Designing a nanobody against a molybdopterin synthase subunit

The nanobody covers a surface of strands, loops and a little helix, where hydrophobic side chains lie beside an acidic loop. This surface belongs to the molybdopterin synthase sulfur carrier subunit of a Planctomycetota bacterium.

Target sequence: MTQDKTLKIRVLFFALAHELAGENSIEIEMAAAATAADAEEELKRRYDWLGTTLSSYRIAVDEEFAGGDTPLRDGSEVAIIPPVSGG

Starting nanobody: QVQLVESGGGLVQPRGSLRLSCAASGFISLILFISWYRQAPGKEREMVSTIFRKKESANYSDSVKGRFTISRDNAKNTVYLHMNSLKPEDTAVYYCNAVLFSDSPWGQGTQVTVSS

The predicted pose of the binder on its target:
């Protein structure tokens, strides 16, 4: 059965996350019922610095700050946003 | 590179109103969101309000919710903080901050003083 639906999402990396990832964004495929927490778990599998070196950050989905239960949809933009440094 | 300039601060009476402006210039299309922060004497800088660039979804700290409104004028590349029902506790230097991929620049700040 090759007709199971998946979601393609774009992950955006800001500030220290951008520095550690080495790129602005990636595209990843997720299960059709995926949430922000599922995306975060997948990113931790791909990047050993997420949740370790970078231990404090927020997630936004489609330009809204999001909790882990936030559902994703095809074309969702998931932003990884570390805290800003004071000036 | 993005530059931010705050304006609109001043001295105001309790229960008064004030509008702060944060004018953005440079590579502004790369901004994810702009936030207002404030820093009172002897205190840590704290987030006040945030607005995302494209969706204009807004967030507020509990201390200002219901009294402050953040908005954006796309034609002027300016974010506003509309402050109502001001209290002496709102006295602070107000800063705007923009979040981009590789940079998070700050403005120079604008002083708001609410008389006691």
């Amino acid at each position: 059965m090759t007709q199971d639906k998946t979601l393609k999402i774009r992950v955006l990396f800001f500030a220290l996350a951008h520095e550690l990832a080495g790129e602005n964004s990636i595209e990843i495929e997720m299960a059709a019922a995926a949430t922000a927490a599922d995306a975060e778990e997948e990113l931790k599998r791909r990047y050993d610095w997420l949740g370790t070196t970078l231990s404090s950050y927020r997630i936004a989905v489609d330009e809204e700050f999001a909790g882990g239960d936030t559902p994703l949809r095809d074309g969702s933009e998931v932003a990884i946003i570390p805290p800003v440094s004071g000036g | 590179q993005v530059q931010l300039v705050e304006s609109g601060g001043g001295l105001v009476q309790p229960r008064g109103s004030l509008r702060l402006s944060c004018a953005a210039s440079g590579f502004i299309s790369l901004i994810l969101f702009i936030s207002w922060y404030r820093q009172a004497p002897g205190k840590e800088r704290e987030m006040v309000s945030t607005i995302f660039r494209k969706k204009e979804s807004a967030n507020y700290s509990d201390s200002v919710k219901g009294r402050f409104t953040i908005s954006r004028d796309n034609a002027k590349n300016t974010v506003y903080l509309h402050m109502n029902s001001l209290k002496p506790e709102d006295t602070a230097v107000y800063y705007c901050n923009a979040v981009l991929f590789s940079d998070s620049p700050w403005g120079q700040g604008t002083q708001v003083t609410v008389s006691s």

Every complex here is modelled, so structures and binding outcomes are predictions, not measurements. Residues are numbered sequentially along each chain, not by an antibody scheme. Each design is made from and compared with the template, the best design so far. CDR1, CDR2 and CDR3 are the nanobody's binding loops.

Problem: Lys54 in CDR2 rests against target Glu63 and hydrogen-bonds to it through its own backbone. What does K54R do?

Solution: Predicted binding is essentially unchanged, and the template stays. Arginine keeps the same contacts, as expected for a bond made by the backbone.

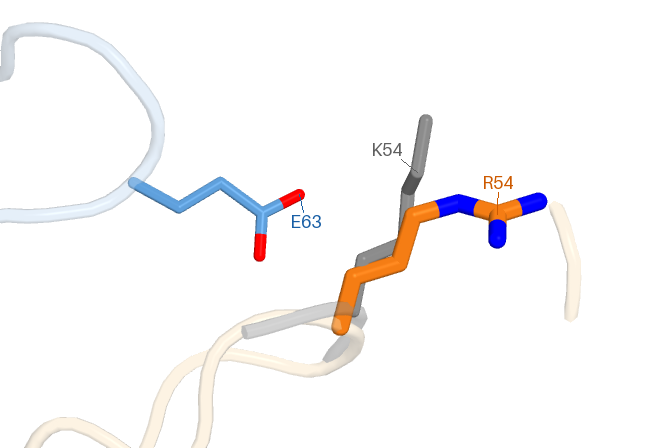
K54R beside target Glu63, with the old side chain gray, the new one orange and target residues blue. In every panel, a dashed line is a polar contact in that particular model; only those that persist from model to model count as bonds in the text.

Problem: Phe52 in CDR2 lies against target Ala60, Glu63, Glu64 and Phe65. How does F52Y fare?

Solution: Predicted affinity is far lower, and the swap is dropped. The nanobody cannot be placed reliably, perhaps because this site has no room for an added hydroxyl.

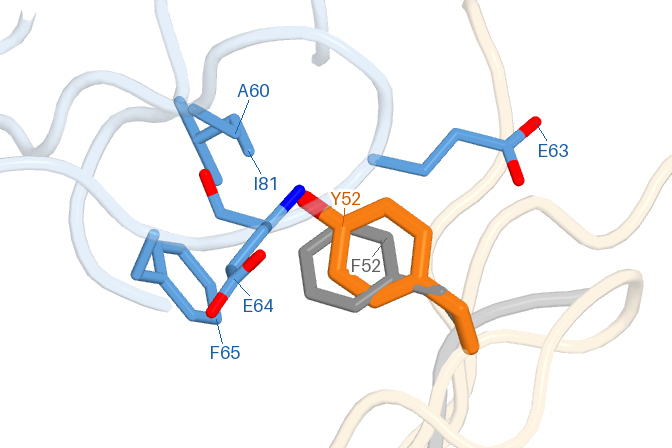
F52Y with target Ala60, Glu63, Glu64, Phe65 and Ile81.

Problem: Ser102 in CDR3 grazes target His18. What follows from S102T?

Solution: The swap is predicted to be harmless, but is not kept. Threonine also just brushes His18, so its extra methyl seems to add little.

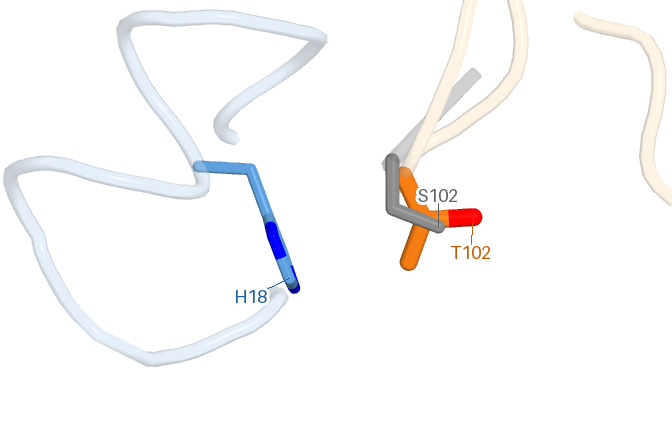
S102T beside target His18.

Problem: What if F52S removes the binder ring that meets target Ala60 and Glu63 through Phe65?

Solution: Predicted binding is greatly reduced, so Phe52 stays. No dependable pose emerges; small, polar serine probably leaves this patch uncovered.

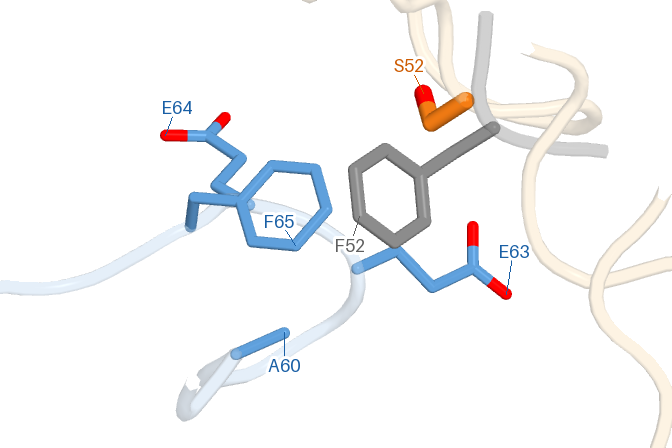
F52S with target Ala60, Glu63, Glu64 and Phe65.

Problem: Asp103 in CDR3 has no lasting contact with the target. What does D103G do?

Solution: Predicted binding is improved, and this design becomes the template. Gly103 skims target Ala15, and binder Leu100 gains a hydrogen bond to Ala15, backbone to backbone. Glycine's flexibility may let the loop settle closer.

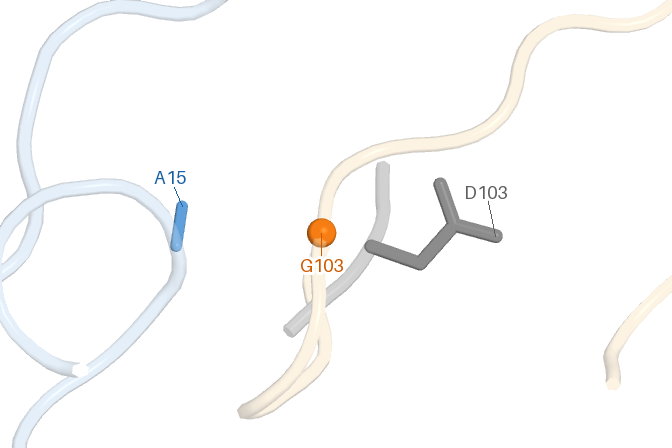
D103G beside target Ala15.

Problem: Binder Lys54 still touches and hydrogen-bonds to target Glu63. How does K54R fare with Gly103 present?

Solution: Predicted affinity is about the same, so lysine remains. Arginine adds salt bridges to target Glu63 and Glu77, but pairing these charges may barely repay the cost of drawing them out of water.

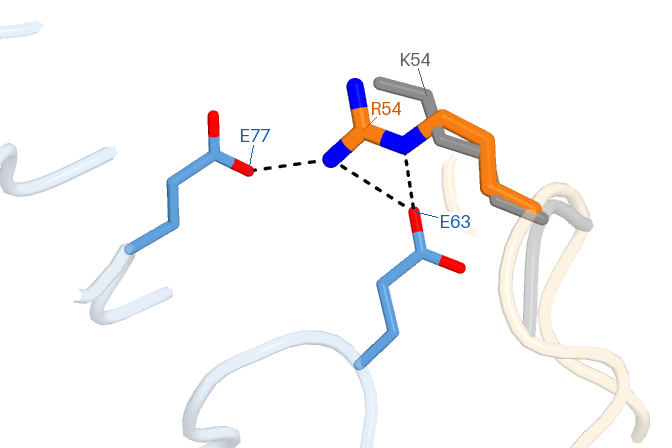
K54R with target Glu63 and Glu77.

Problem: In CDR2, Phe52 covers the patch around target Phe65, Arg53 grazes target Glu63, and Ser57 hydrogen-bonds to that glutamate's backbone. What do F52Y, R53Y and S57R do together?

Solution: They are predicted to be very harmful and are discarded. The model settles on no clear arrangement. F52Y, damaging alone earlier, could suffice to explain this, but the other swaps are not isolated.

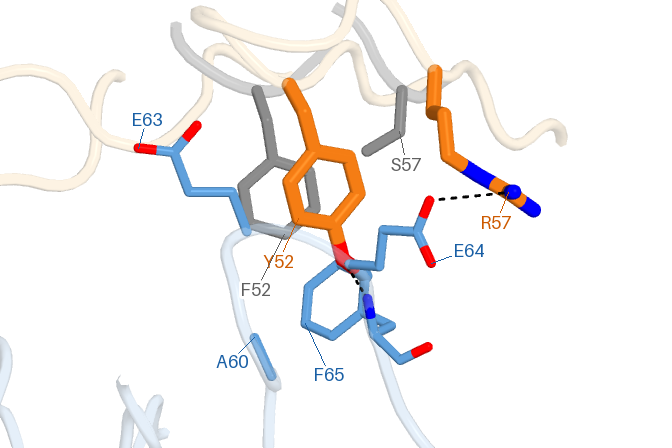
F52Y and S57R with target Ala60, Glu63, Glu64 and Phe65.

Problem: Binder Phe52 touches the target's acidic Glu63 and Glu64 as well as Ala60 and Phe65. What comes of F52K?

Solution: Predicted affinity is much lower, and the template stands. The binding position becomes uncertain, suggesting that a complementary charge cannot replace a flat, nonpolar ring.

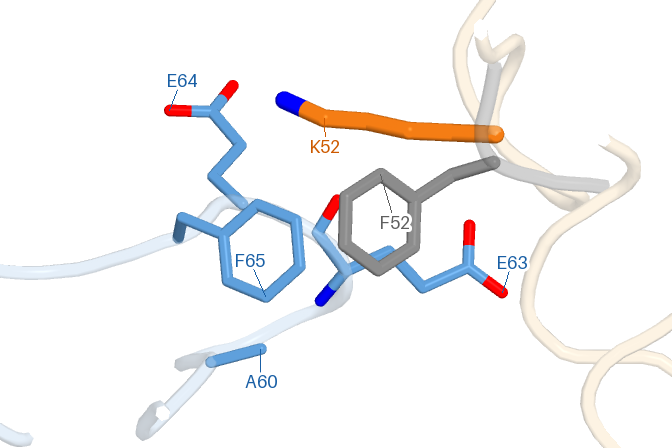
F52K with target Ala60, Glu63, Glu64 and Phe65.

Problem: Val99 in CDR3 sits against target Phe14. What does V99L do?

Solution: Predicted affinity is higher, and Leu99 joins Gly103 in the template. Leucine keeps the Phe14 contact and also reaches target Ile81. Its extra length probably buries more of this hydrophobic surface.

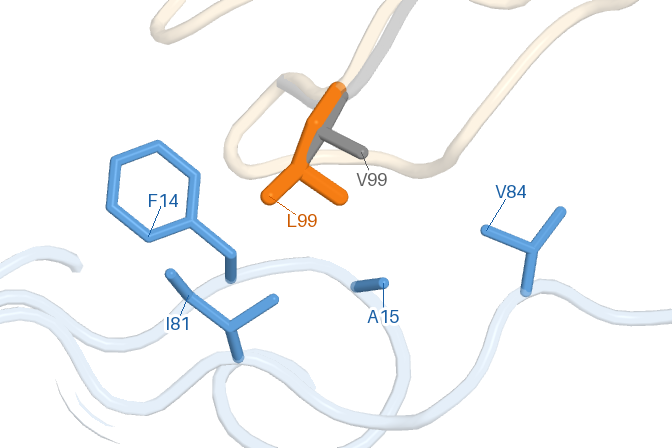
V99L with target Phe14, Ala15, Ile81 and Val84.

Problem: Binder Phe52 covers the target's Phe65 patch, while in CDR3 Leu100 bonds to target Ala15 and Ser102 brushes target His18. How do F52T, L100F and S102Q fare?

Solution: Predicted binding is sharply reduced, and none is kept. Thr52 touches only target Glu63, Phe100 loses the Ala15 bond, and Gln102 makes only glancing contacts. Binder Tyr37, Lys55 and Ser57 also lose contacts. New salt bridges from binder Arg53 and Lys54 apparently cannot compensate, though no single swap can be blamed.

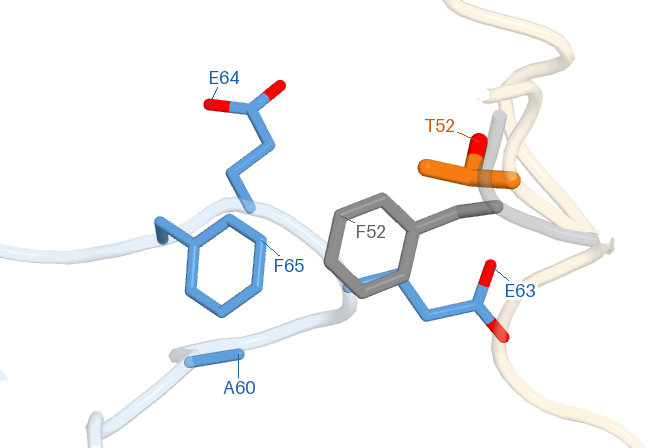
F52T with target Ala60, Glu63, Glu64 and Phe65.

Problem: Leu32 in CDR1 and Leu99 in CDR3 both meet target Phe14 and Ile81. Leu32 also touches target Glu63, whose backbone bonds to binder Ser57. What follows from L32N, S57D and L99M?

Solution: Predicted affinity is far lower, so the template stays. Asn32 and Met99 keep only Phe14, Asp57 sits near the like charge of target Glu64, and binder Leu100 loses its backbone bond. Poorer hydrophobic cover and repulsion may both contribute.

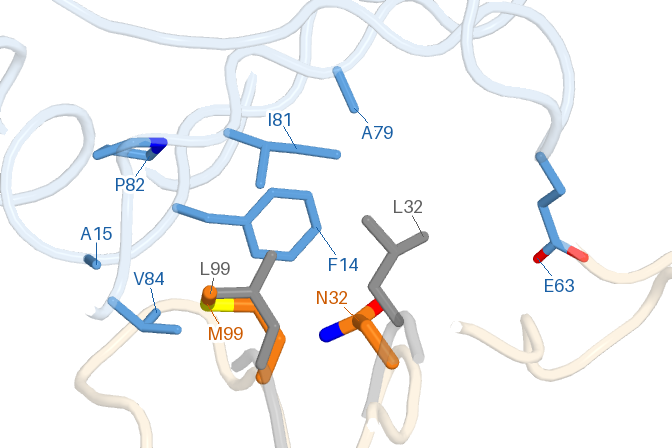
L99M and L32N with target residues including Phe14, Glu63 and Ile81.

Problem: Lys55 in CDR2 touches and hydrogen-bonds to target Glu63. In CDR3, Asn97 grazes target Val84 and Leu100 bonds to target Ala15. What do K55F, N97H and L100F do?

Solution: The combination is predicted to be strongly harmful and is set aside. The backbone bonds survive, Phe55 reaches target Asp62, and His97 leans on Val84. Binder Leu32 and Asn59 lose touch with target Glu63 and Phe65, respectively, but these mixed changes do not explain so large a drop.

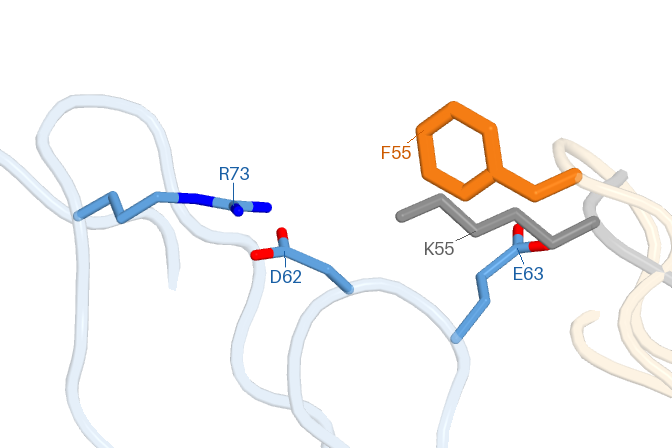
K55F with target Asp62, Glu63 and Arg73.

Problem: Binder Leu32 spans target Phe14, Glu63 and Ile81. How does L32V fare?

Solution: Predicted binding is greatly reduced, and leucine stays. Valine reaches only Phe14, and the bond between binder Leu100 and target Ala15 disappears. This position seems to need length as well as hydrophobicity.

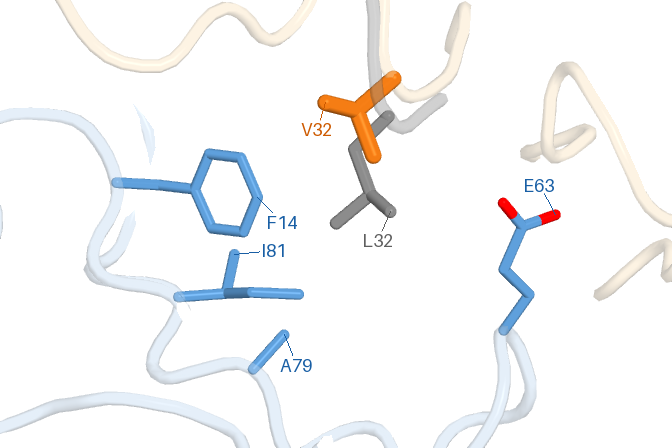
L32V with target Phe14, Glu63, Ala79 and Ile81.

Problem: Phe101 in CDR3 nestles among target Leu12, Phe14, His18 and Asn24, its backbone bonding to target Ala15 and His18. What does F101M do?

Solution: Predicted binding is roughly unchanged, and the swap is not adopted. Methionine keeps everything except the His18 hydrogen bond, so a flexible nonpolar chain can apparently fill the ring's place.

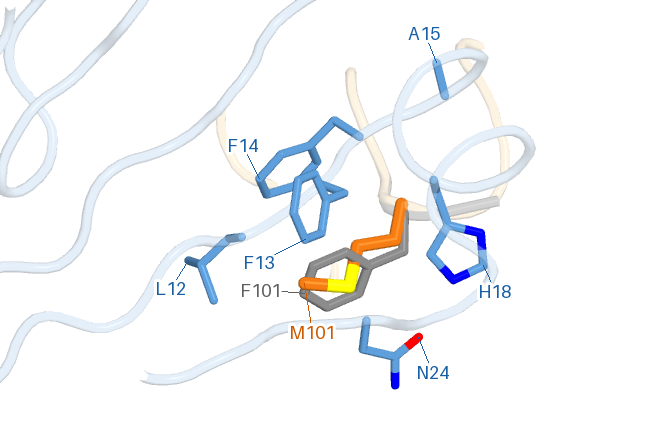
F101M with target Leu12, Phe13, Phe14, Ala15, His18 and Asn24.

Problem: Phe52 and Asn59 in CDR2 both lean on target Phe65, and binder Leu99 meets target Phe14 and Ile81. How do F52V, N59R and L99V fare?

Solution: Predicted affinity is much lower, and the template stands. No trustworthy pose is found. Both valines are smaller than the residues they replace, and L99V undoes an earlier gain, so lost hydrophobic cover is a likely cause, though the share of each swap is unknown.

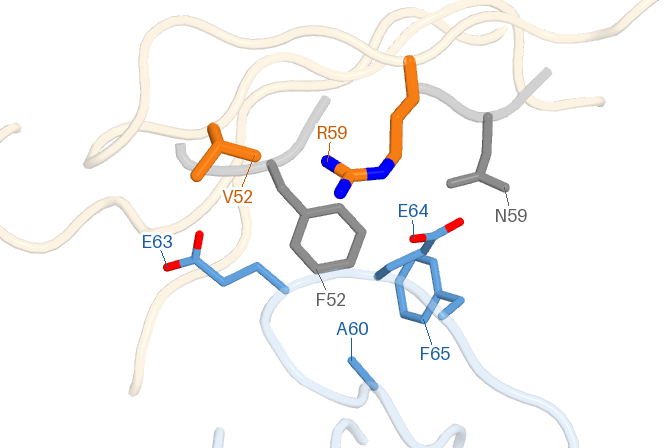
F52V and N59R with target Ala60, Glu63, Glu64 and Phe65.

Problem: Ile28 in CDR1 and Glu56 in CDR2 make no persistent target contact, while binder Phe101 fills the site by target Phe14 and His18. What comes of I28V, E56G and F101M?

Solution: Predicted affinity is higher, and all three enter the template. Met101 sits as before, and Val28 and Gly56 gain no steady contacts, so the contacts do not explain the improvement. Since F101M alone is neutral, the other swaps probably contribute, perhaps by removing a negative charge near the target's acidic loop.

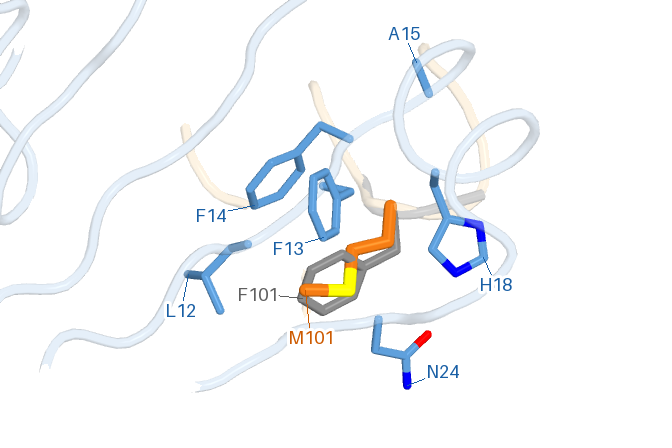
F101M with target Leu12, Phe13, Phe14, Ala15, His18 and Asn24.

Problem: Binder Phe52 covers the target's Phe65 patch, binder Ser57 bonds to the backbone of target Glu63, and binder Leu99 touches target Phe14 and Ile81. What do F52Y, S57E and L99F do?

Solution: Together they are predicted to be very harmful, and none is kept. The nanobody's placement is unclear, as it is with F52Y alone. A negative charge beside the acidic loop and extra bulk at position 99 may add to the trouble, but neither is tested separately.

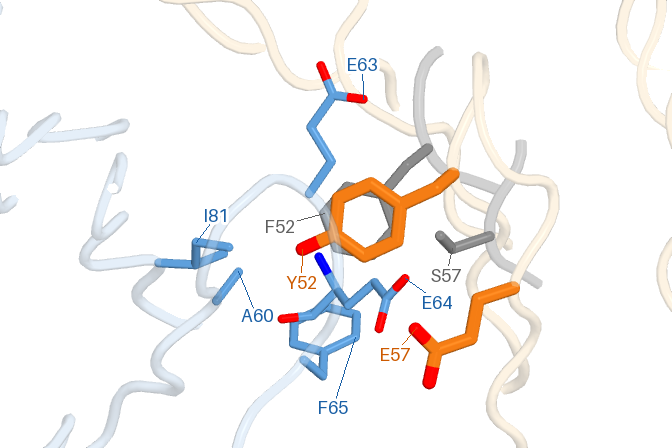
F52Y and S57E with target Ala60, Glu63, Glu64, Phe65 and Ile81.

Problem: Binder Phe52 still rests on target Ala60, Glu63, Glu64 and Phe65. What follows from F52L?

Solution: Predicted binding is greatly reduced, so phenylalanine remains. The model gives no reliable complex. Leucine is also nonpolar, which suggests that this site needs the ring's size and flat shape as well as its hydrophobicity.

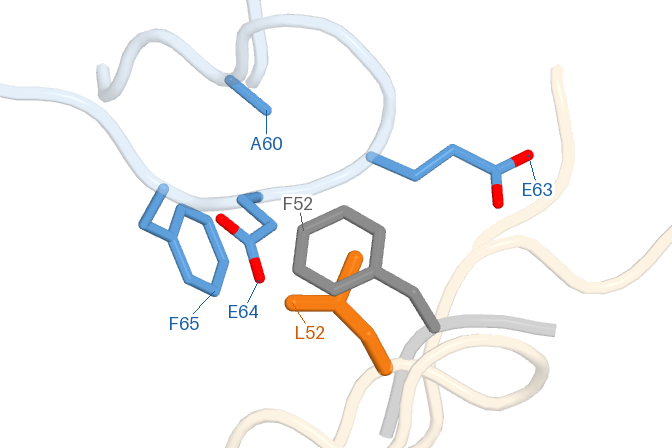
F52L with target Ala60, Glu63, Glu64 and Phe65.

The best design overall carries I28V, E56G, V99L, F101M and D103G. Its predicted affinity is far higher than that of the starting nanobody, and its interface is modelled with confidence.

Final nanobody: QVQLVESGGGLVQPRGSLRLSCAASGFVSLILFISWYRQAPGKEREMVSTIFRKKGSANYSDSVKGRFTISRDNAKNTVYLHMNSLKPEDTAVYYCNALLMSGSPWGQGTQVTVSS

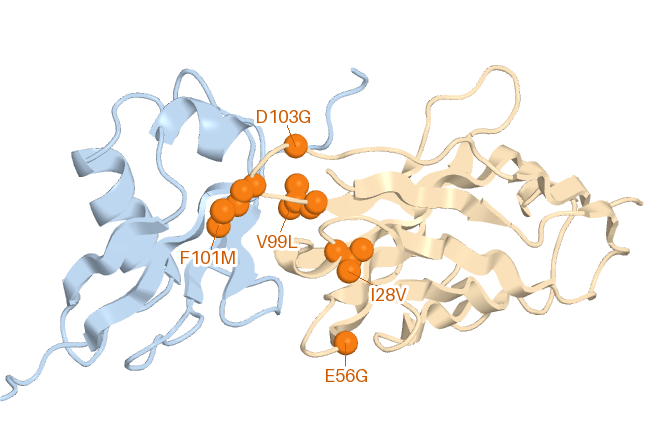
The whole final complex, with the target pale blue, the binder pale orange and the side chains that differ from the start as orange spheres.

The predictions favor, above all, phenylalanine at binder position 52, against target Ala60 and Glu63 through Phe65. Every design that replaces it has much lower predicted affinity, even with tyrosine or leucine. They also favor leucine at positions 32 and 99, where it reaches both target Phe14 and Ile81, and a large nonpolar side chain at 101, either phenylalanine or methionine. Glycine at 103 seems to help CDR3 pair its backbone with target Ala15. Binder Phe33, Tyr37 and Trp106 add aromatic contacts, though no swap tests them.

Along the target's acidic loop, binder positions 54, 55 and 57 supply hydrogen bonds to Glu63. Lysine and arginine serve about equally at 54, where extra salt bridges bring no clear predicted gain. The changes to avoid are replacing Phe52 and shortening Leu32 or Leu99. Charged residues at 57 and phenylalanine at 100 also deserve caution, although they appear only alongside other swaps.